# Fitting a nanobody to a T9SS C-terminal domain

How does a binder grip a surface that mixes greasy side chains with charged and polar ones? Covering a leucine or a phenylalanine pays off, but a lysine or a backbone group that gives up its water needs a partner in return. This is the problem posed by a site of strands and loops on a T9SS C-terminal target domain-containing protein from Ignavibacteria.

Target sequence, possibly one domain of the full protein: MQFEFALEQNYPNPFNPVTTINFTLPNVGTTHELSQQAKLTVYNLLGQEVRTLVNEAKPAGSYQIQFDASDLPSGIYFYSLTYGNHIQTRKLALLK

Starting nanobody: QVQLVESGGRLVQTGGSLRLSCAASGDTSSVDVYGWFRQAPGKEREFVAAIDGDDDRAYYADSVAGRFTISRDNAKNTVALQMNSLKPEDTAIYYCAAFIPIRPAKFQIYWGQGTQVTVSS

Residues are numbered sequentially along each chain, not by an antibody scheme. All structures and effects on binding here are computed, so they are presumably reasonable guesses but not measurements. Each mutant is made from the best design so far, the incumbent, and compared with it.

## The patch around the target's L45 and I76

The nanobody's F99, in CDR3, rests against L45 in a target loop. What does F99T do? The mutant is about as likely to bind, by the model, and the incumbent stays. Threonine only grazes the target's L45 and F78, but the nanobody's V33 now meets L45, which may make up for the missing ring.

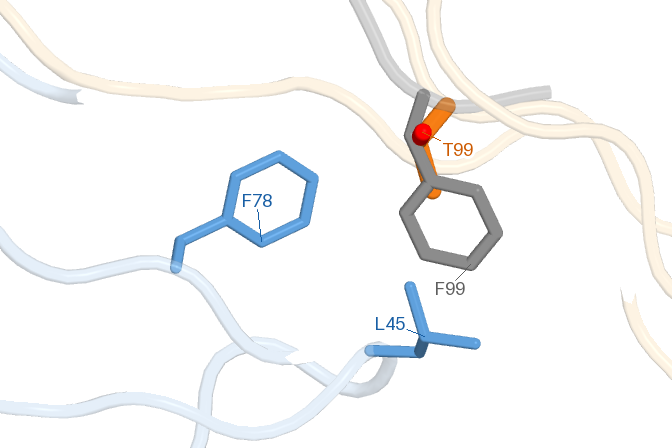
F99T beside the target's L45 and F78, with the old side chain gray, the new one orange and target residues blue. Here and below, any dashes link polar atoms that lie close in one sampled model; the text counts only contacts that most of the models share.

What about F99G, which removes the side chain touching the target's L45 altogether? This is a poorer predicted binder and is dropped. Glycine makes no lasting contact. The nanobody's V33 reaches the target's L45 and F78, while its I109 shifts from L46 to L45. Neighbors can probably cover for a small side chain, but less well for an absent one, and glycine may also loosen the loop.

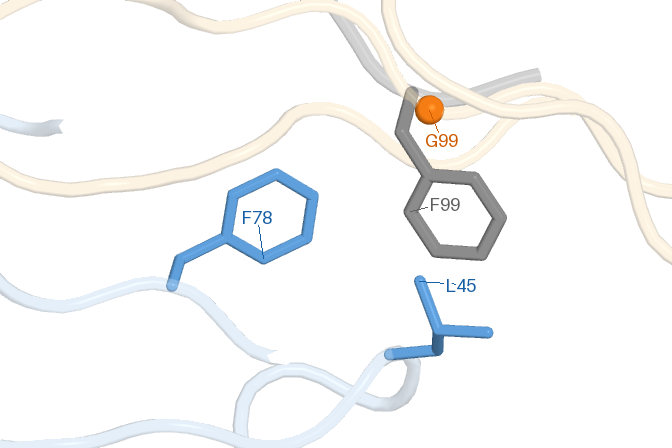
F99G with the target's L45 and F78.

In CDR2, A50 sits on the target's I76, and Y59 covers the target's P14, I76 and A93. How does A50W+Y59L fare? By the model it is far less likely to bind, so neither swap is kept. No reliable arrangement of the complex emerges, leaving no new contacts to read. Tryptophan may be too large, or leucine too small to replace the tyrosine ring, but the pair cannot tell us which.

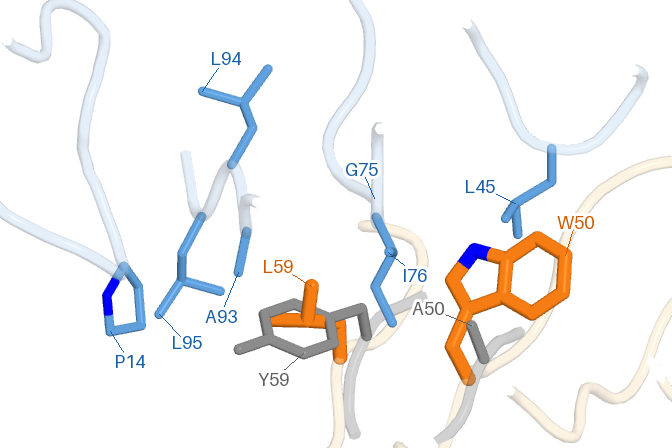
A50W+Y59L with nearby target residues, including P14, L45, I76 and A93.

## The target's K91 and the strand beside it

The nanobody's D52, also in CDR2, lies against the target's K91 and forms a salt bridge with it. What follows from D52T? The mutant is a poorer predicted binder and is set aside. Threonine still touches the lysine but cannot pair with its charge. The hydrogen bond from the nanobody's D32 backbone to K91 also goes, as does the contact of its A105 with the target's I87. The acid probably helps hold the lysine in place for its other partners.

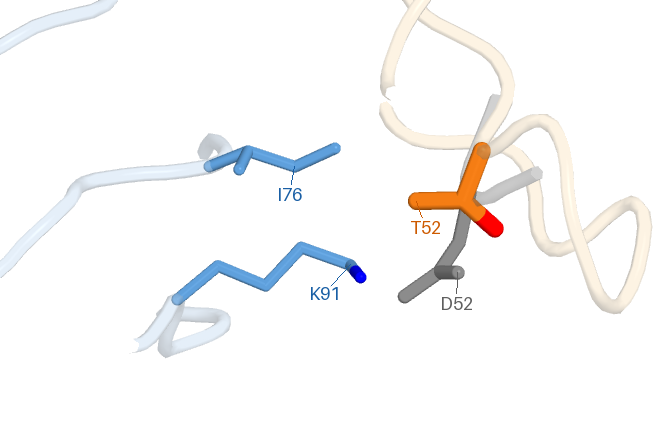
D52T with the target's I76 and K91.

P101, in CDR3, has no consistent contact with the target. What does P101I change? It gives a far better predicted binder, which becomes the incumbent. Isoleucine lies against the target's F78, T89 and R90, and the nanobody's V33 now reaches F78 too. The nanobody's D32 gives up its packing and salt bridge with the target's K91, but covering the aromatic ring and the adjacent strand with a branched hydrocarbon apparently outweighs that loss.

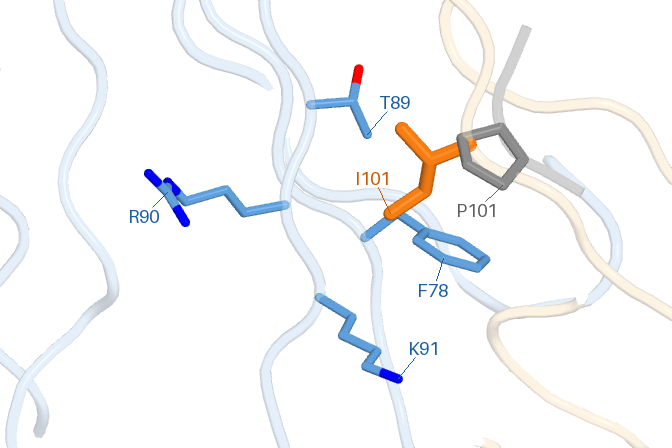
P101I with the target's F78, T89, R90 and K91.

## The hydrophobic face from I76 to F78

In the new incumbent, the nanobody's A50 only brushes the target's L45 and I76. What happens with A50Y? The model makes this mutant far less likely to bind, and alanine stays. Tyrosine does reach the target's L45, and the nanobody's D52 and P104 gain contacts with I76 and I87. However, the framework residues F37 and F47 lose their hold on L45, and V33 leaves the target's F78. The ring seems to act as a wedge, which would also fit the earlier result with tryptophan.

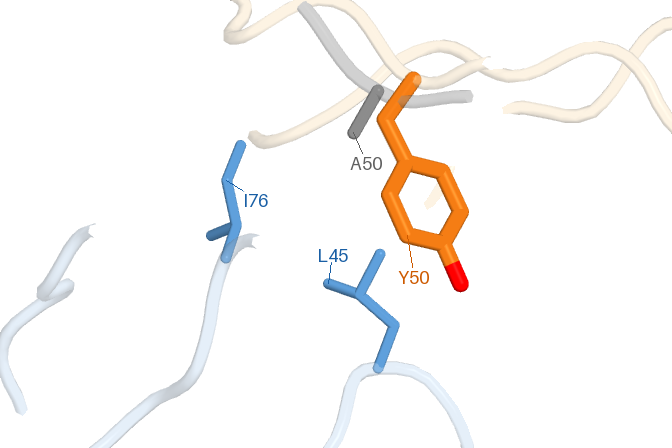
A50Y with the target's L45 and I76.

The nanobody's F99 now touches both L45 and F78 of the target. Does the hydroxyl added by F99Y matter? The mutant is more likely to bind, by the model, and takes over as the incumbent. Tyrosine keeps both contacts and adds a hydrogen bond to the backbone of the target's L45. The likely advantage is that it satisfies a polar group within a greasy patch at no cost in packing.

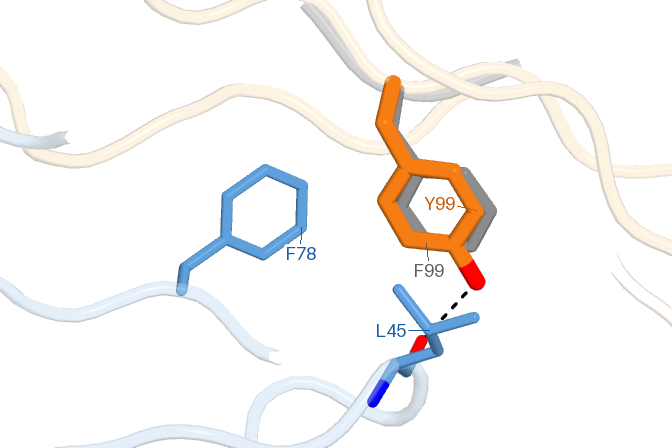
F99Y with the target's L45 and F78.

The nanobody's Y99 holds the target's L45 and F78, while its I101 covers F78, T89 and R90. What is the result of Y99F+I101T? The pair makes a poorer predicted binder, and the incumbent stands. Phenylalanine keeps the packing but lacks the hydrogen bond, threonine no longer reaches the target's R90, and the framework's W111 leaves the target's L46. Undoing F99Y is already expected to cost something, so the threonine's share is uncertain.

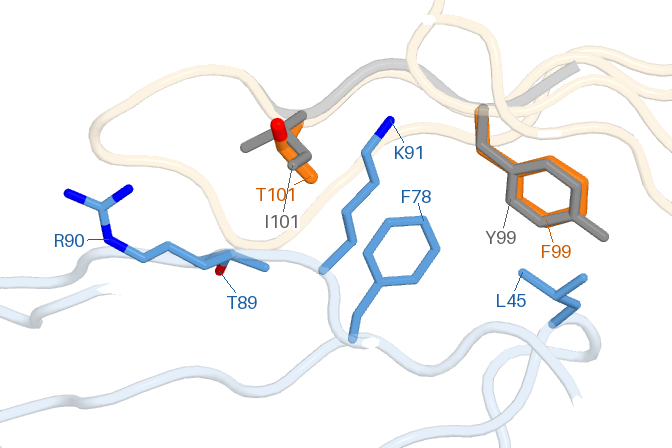
Y99F+I101T with the target's L45, F78, T89, R90 and K91.

How does I101W compare with the isoleucine that spans the target's F78, T89 and R90? It is much less likely to bind, by the model, and is discarded. Of those target residues, tryptophan keeps only T89. The nanobody's V33 loses F78, and its K106 loses both the target's Y43 and a backbone hydrogen bond to T89. Its A105 picks up the target's I87 and a bond to T89, but that is not enough. The indole is probably too bulky for the space and displaces the loop.

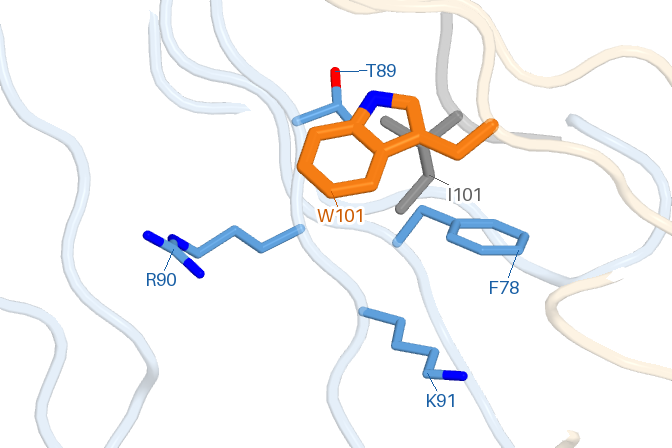
I101W with the target's F78, T89, R90 and K91.

And I101N, which offers the same target residues a polar side chain of roughly isoleucine's size? This is a far poorer predicted binder, so isoleucine remains. Asparagine scarcely meets the target's T89, and the bond from the nanobody's K106 backbone to T89 disappears. An amide is likely a poor match for the face of the target's F78. Together with the tryptophan result, this suggests that both shape and hydrophobicity count here.

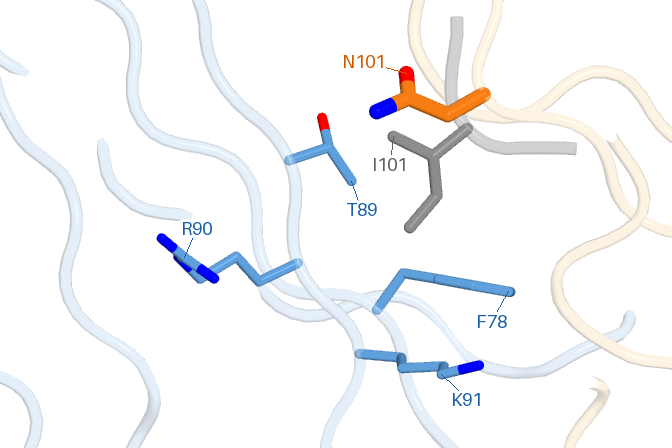
I101N with the target's F78, T89, R90 and K91.

## The CDR2 rim

The nanobody's R57 leans on P14 in a target loop. What does R57M do? The predicted likelihood of binding is essentially unchanged, and the incumbent keeps its arginine. Methionine finds no stable contact, which suggests that touching the target's P14 from this position contributes little.

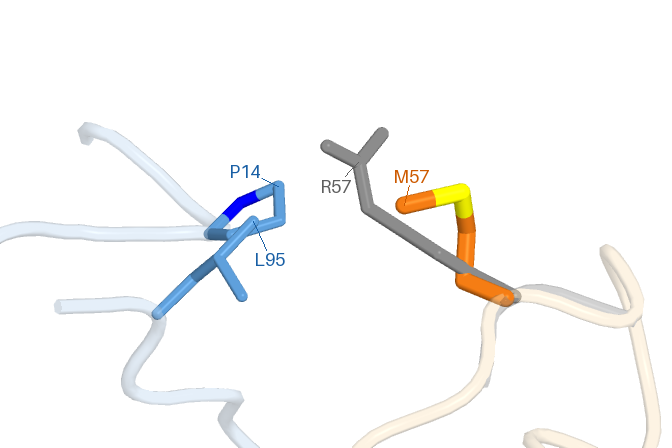
R57M with the target's P14 and L95.

The nanobody's G53 lies just within reach of the target's K91. What comes of G53Y? By the model, the mutant is less likely to bind, and it is not kept. The tyrosine does not settle on the target. Elsewhere, the nanobody's R45 meets the target's L46 and its D52 presses closer to K91, while its V33 loses F78. These shifts do not clearly explain the result, though the CDR2 turn may need glycine's backbone freedom.

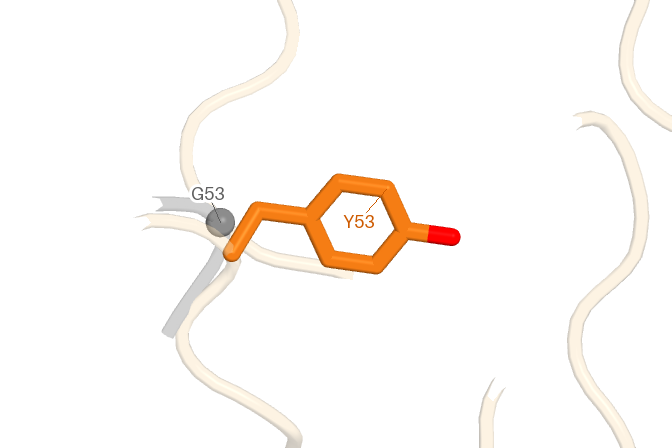
G53Y, with no target residue close enough to be drawn.

## The loops facing the target's Y43, T89 and K91

In CDR3, K106 lies against the target's Y43 and S80, and its backbone forms a hydrogen bond to T89. How does K106G fare? It is neither a better nor a poorer predicted binder, so the incumbent is retained. Glycine only skims the target's T89, while the framework's R45 and F47 gain contacts with the target's L46 and G75. Either those gains offset the loss, or the lysine adds little.

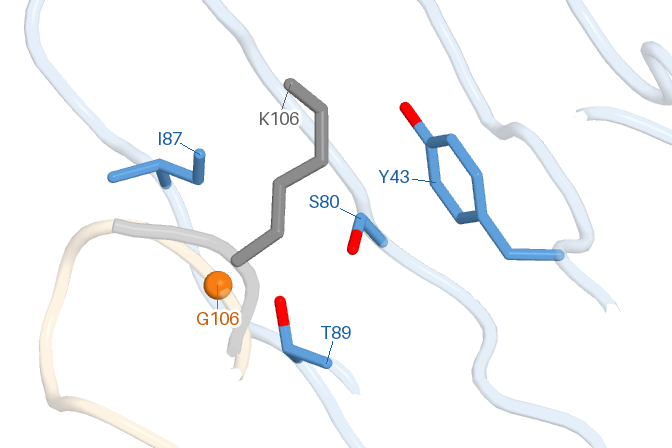
K106G with the target's Y43, S80, I87 and T89.

D32, in CDR1, bonds to the target's K91 through its backbone, and I51, in CDR2, has only a glancing contact with the target's I76. What does D32G+I51R bring? The mutant is less likely to bind, by the model, and both swaps are dropped. Glycine preserves the bond and arginine touches I76 just as lightly, but the nanobody's V33 loses the target's F78. The contacts explain little. Losing an acid and adding a base near a target lysine could hurt, as could disturbing the nanobody's fold, and neither swap can be singled out.

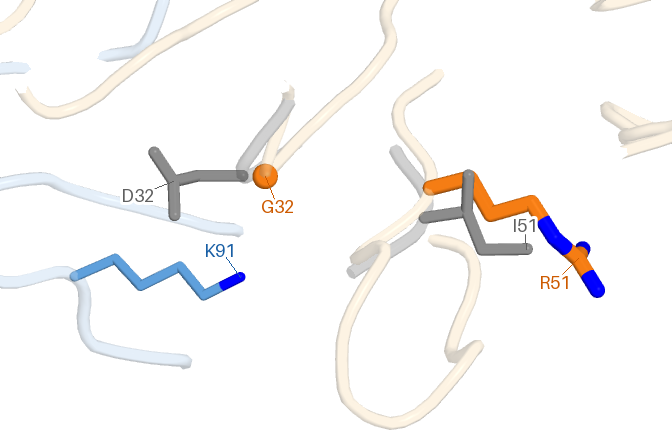
D32G+I51R with the target's K91.

The nanobody's F107, in CDR3, spreads across the target's Y43, G47 and F78. What is the effect of F107L? It yields a poorer predicted binder, and phenylalanine stays. Leucine keeps only F78. The nanobody's K106 loses the target's Y43 and its bond to T89, while its A105 moves onto the target's I87 and Q88 and bonds to T89. A broad, flat ring probably spans this surface and positions the loop better than leucine can.

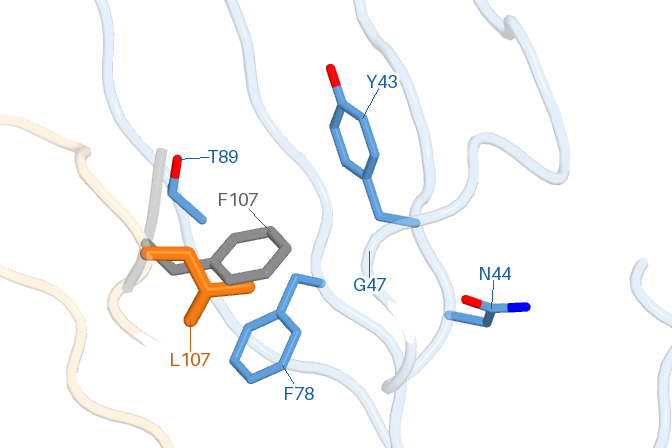
F107L with target residues including Y43, G47, F78 and T89.

The nanobody's A105 lightly touches the target's I87 and T89, next to K106 with its contacts to the target's Y43, S80 and T89. What happens with A105G+K106G? This mutant is a better predicted binder and becomes the incumbent. G105 hydrogen-bonds to the target's T89, including backbone to backbone, while G106 only brushes I87 and T89. The nanobody's I101 extends to the target's K91, and its R45 meets L46. Since K106G alone is neutral, A105G appears to make the difference, at least with a glycine beside it. The more flexible loop can probably lay its backbone against the target strand.

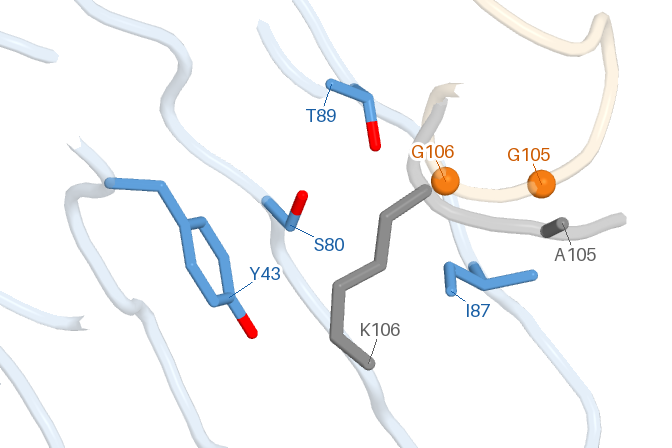
A105G+K106G with the target's Y43, S80, I87 and T89.

## What this target wants

The best design overall carries F99Y+P101I+A105G+K106G. It is a far better predicted binder than the starting nanobody, and its interface is modelled with confidence.

Final nanobody: QVQLVESGGRLVQTGGSLRLSCAASGDTSSVDVYGWFRQAPGKEREFVAAIDGDDDRAYYADSVAGRFTISRDNAKNTVALQMNSLKPEDTAIYYCAAYIIIRPGGFQIYWGQGTQVTVSS

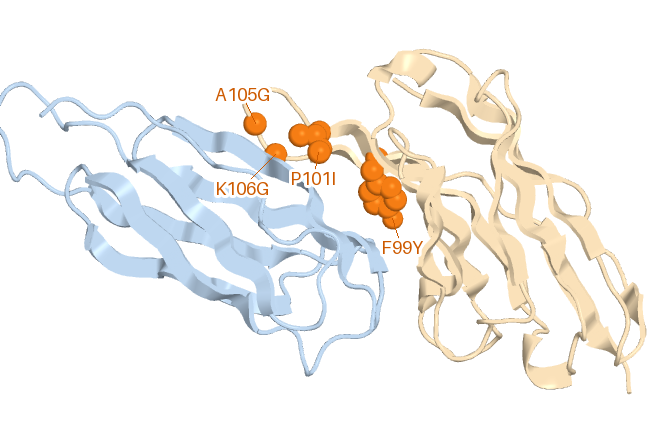
The final complex, with the target pale blue, the nanobody pale orange and the side chains that differ from the start as orange spheres.

The predictions favor close hydrophobic cover of the target's L45, L46, I76 and F78. In CDR3, that means a branched, nonpolar isoleucine at 101, a phenylalanine at 107, and a tyrosine at 99 whose hydroxyl can reach the target's L45 backbone. The nanobody's V33, F37, F47, Y59 and W111 complete the cover, though none is tested alone.

Along the polar strand, the predictions favor an acid at nanobody position 52, which joins D54 in pairing with the target's K91, and glycines at 105 and 106, where the backbone meets the target's T89. The nanobody's R57 seems dispensable.

They disfavor bulky rings at nanobody positions 50, 53 and 101, asparagine at 101, glycine at 99, leucine at 107 and the loss of charge at 52. A new contact seems worth having only when it leaves the surrounding packing intact.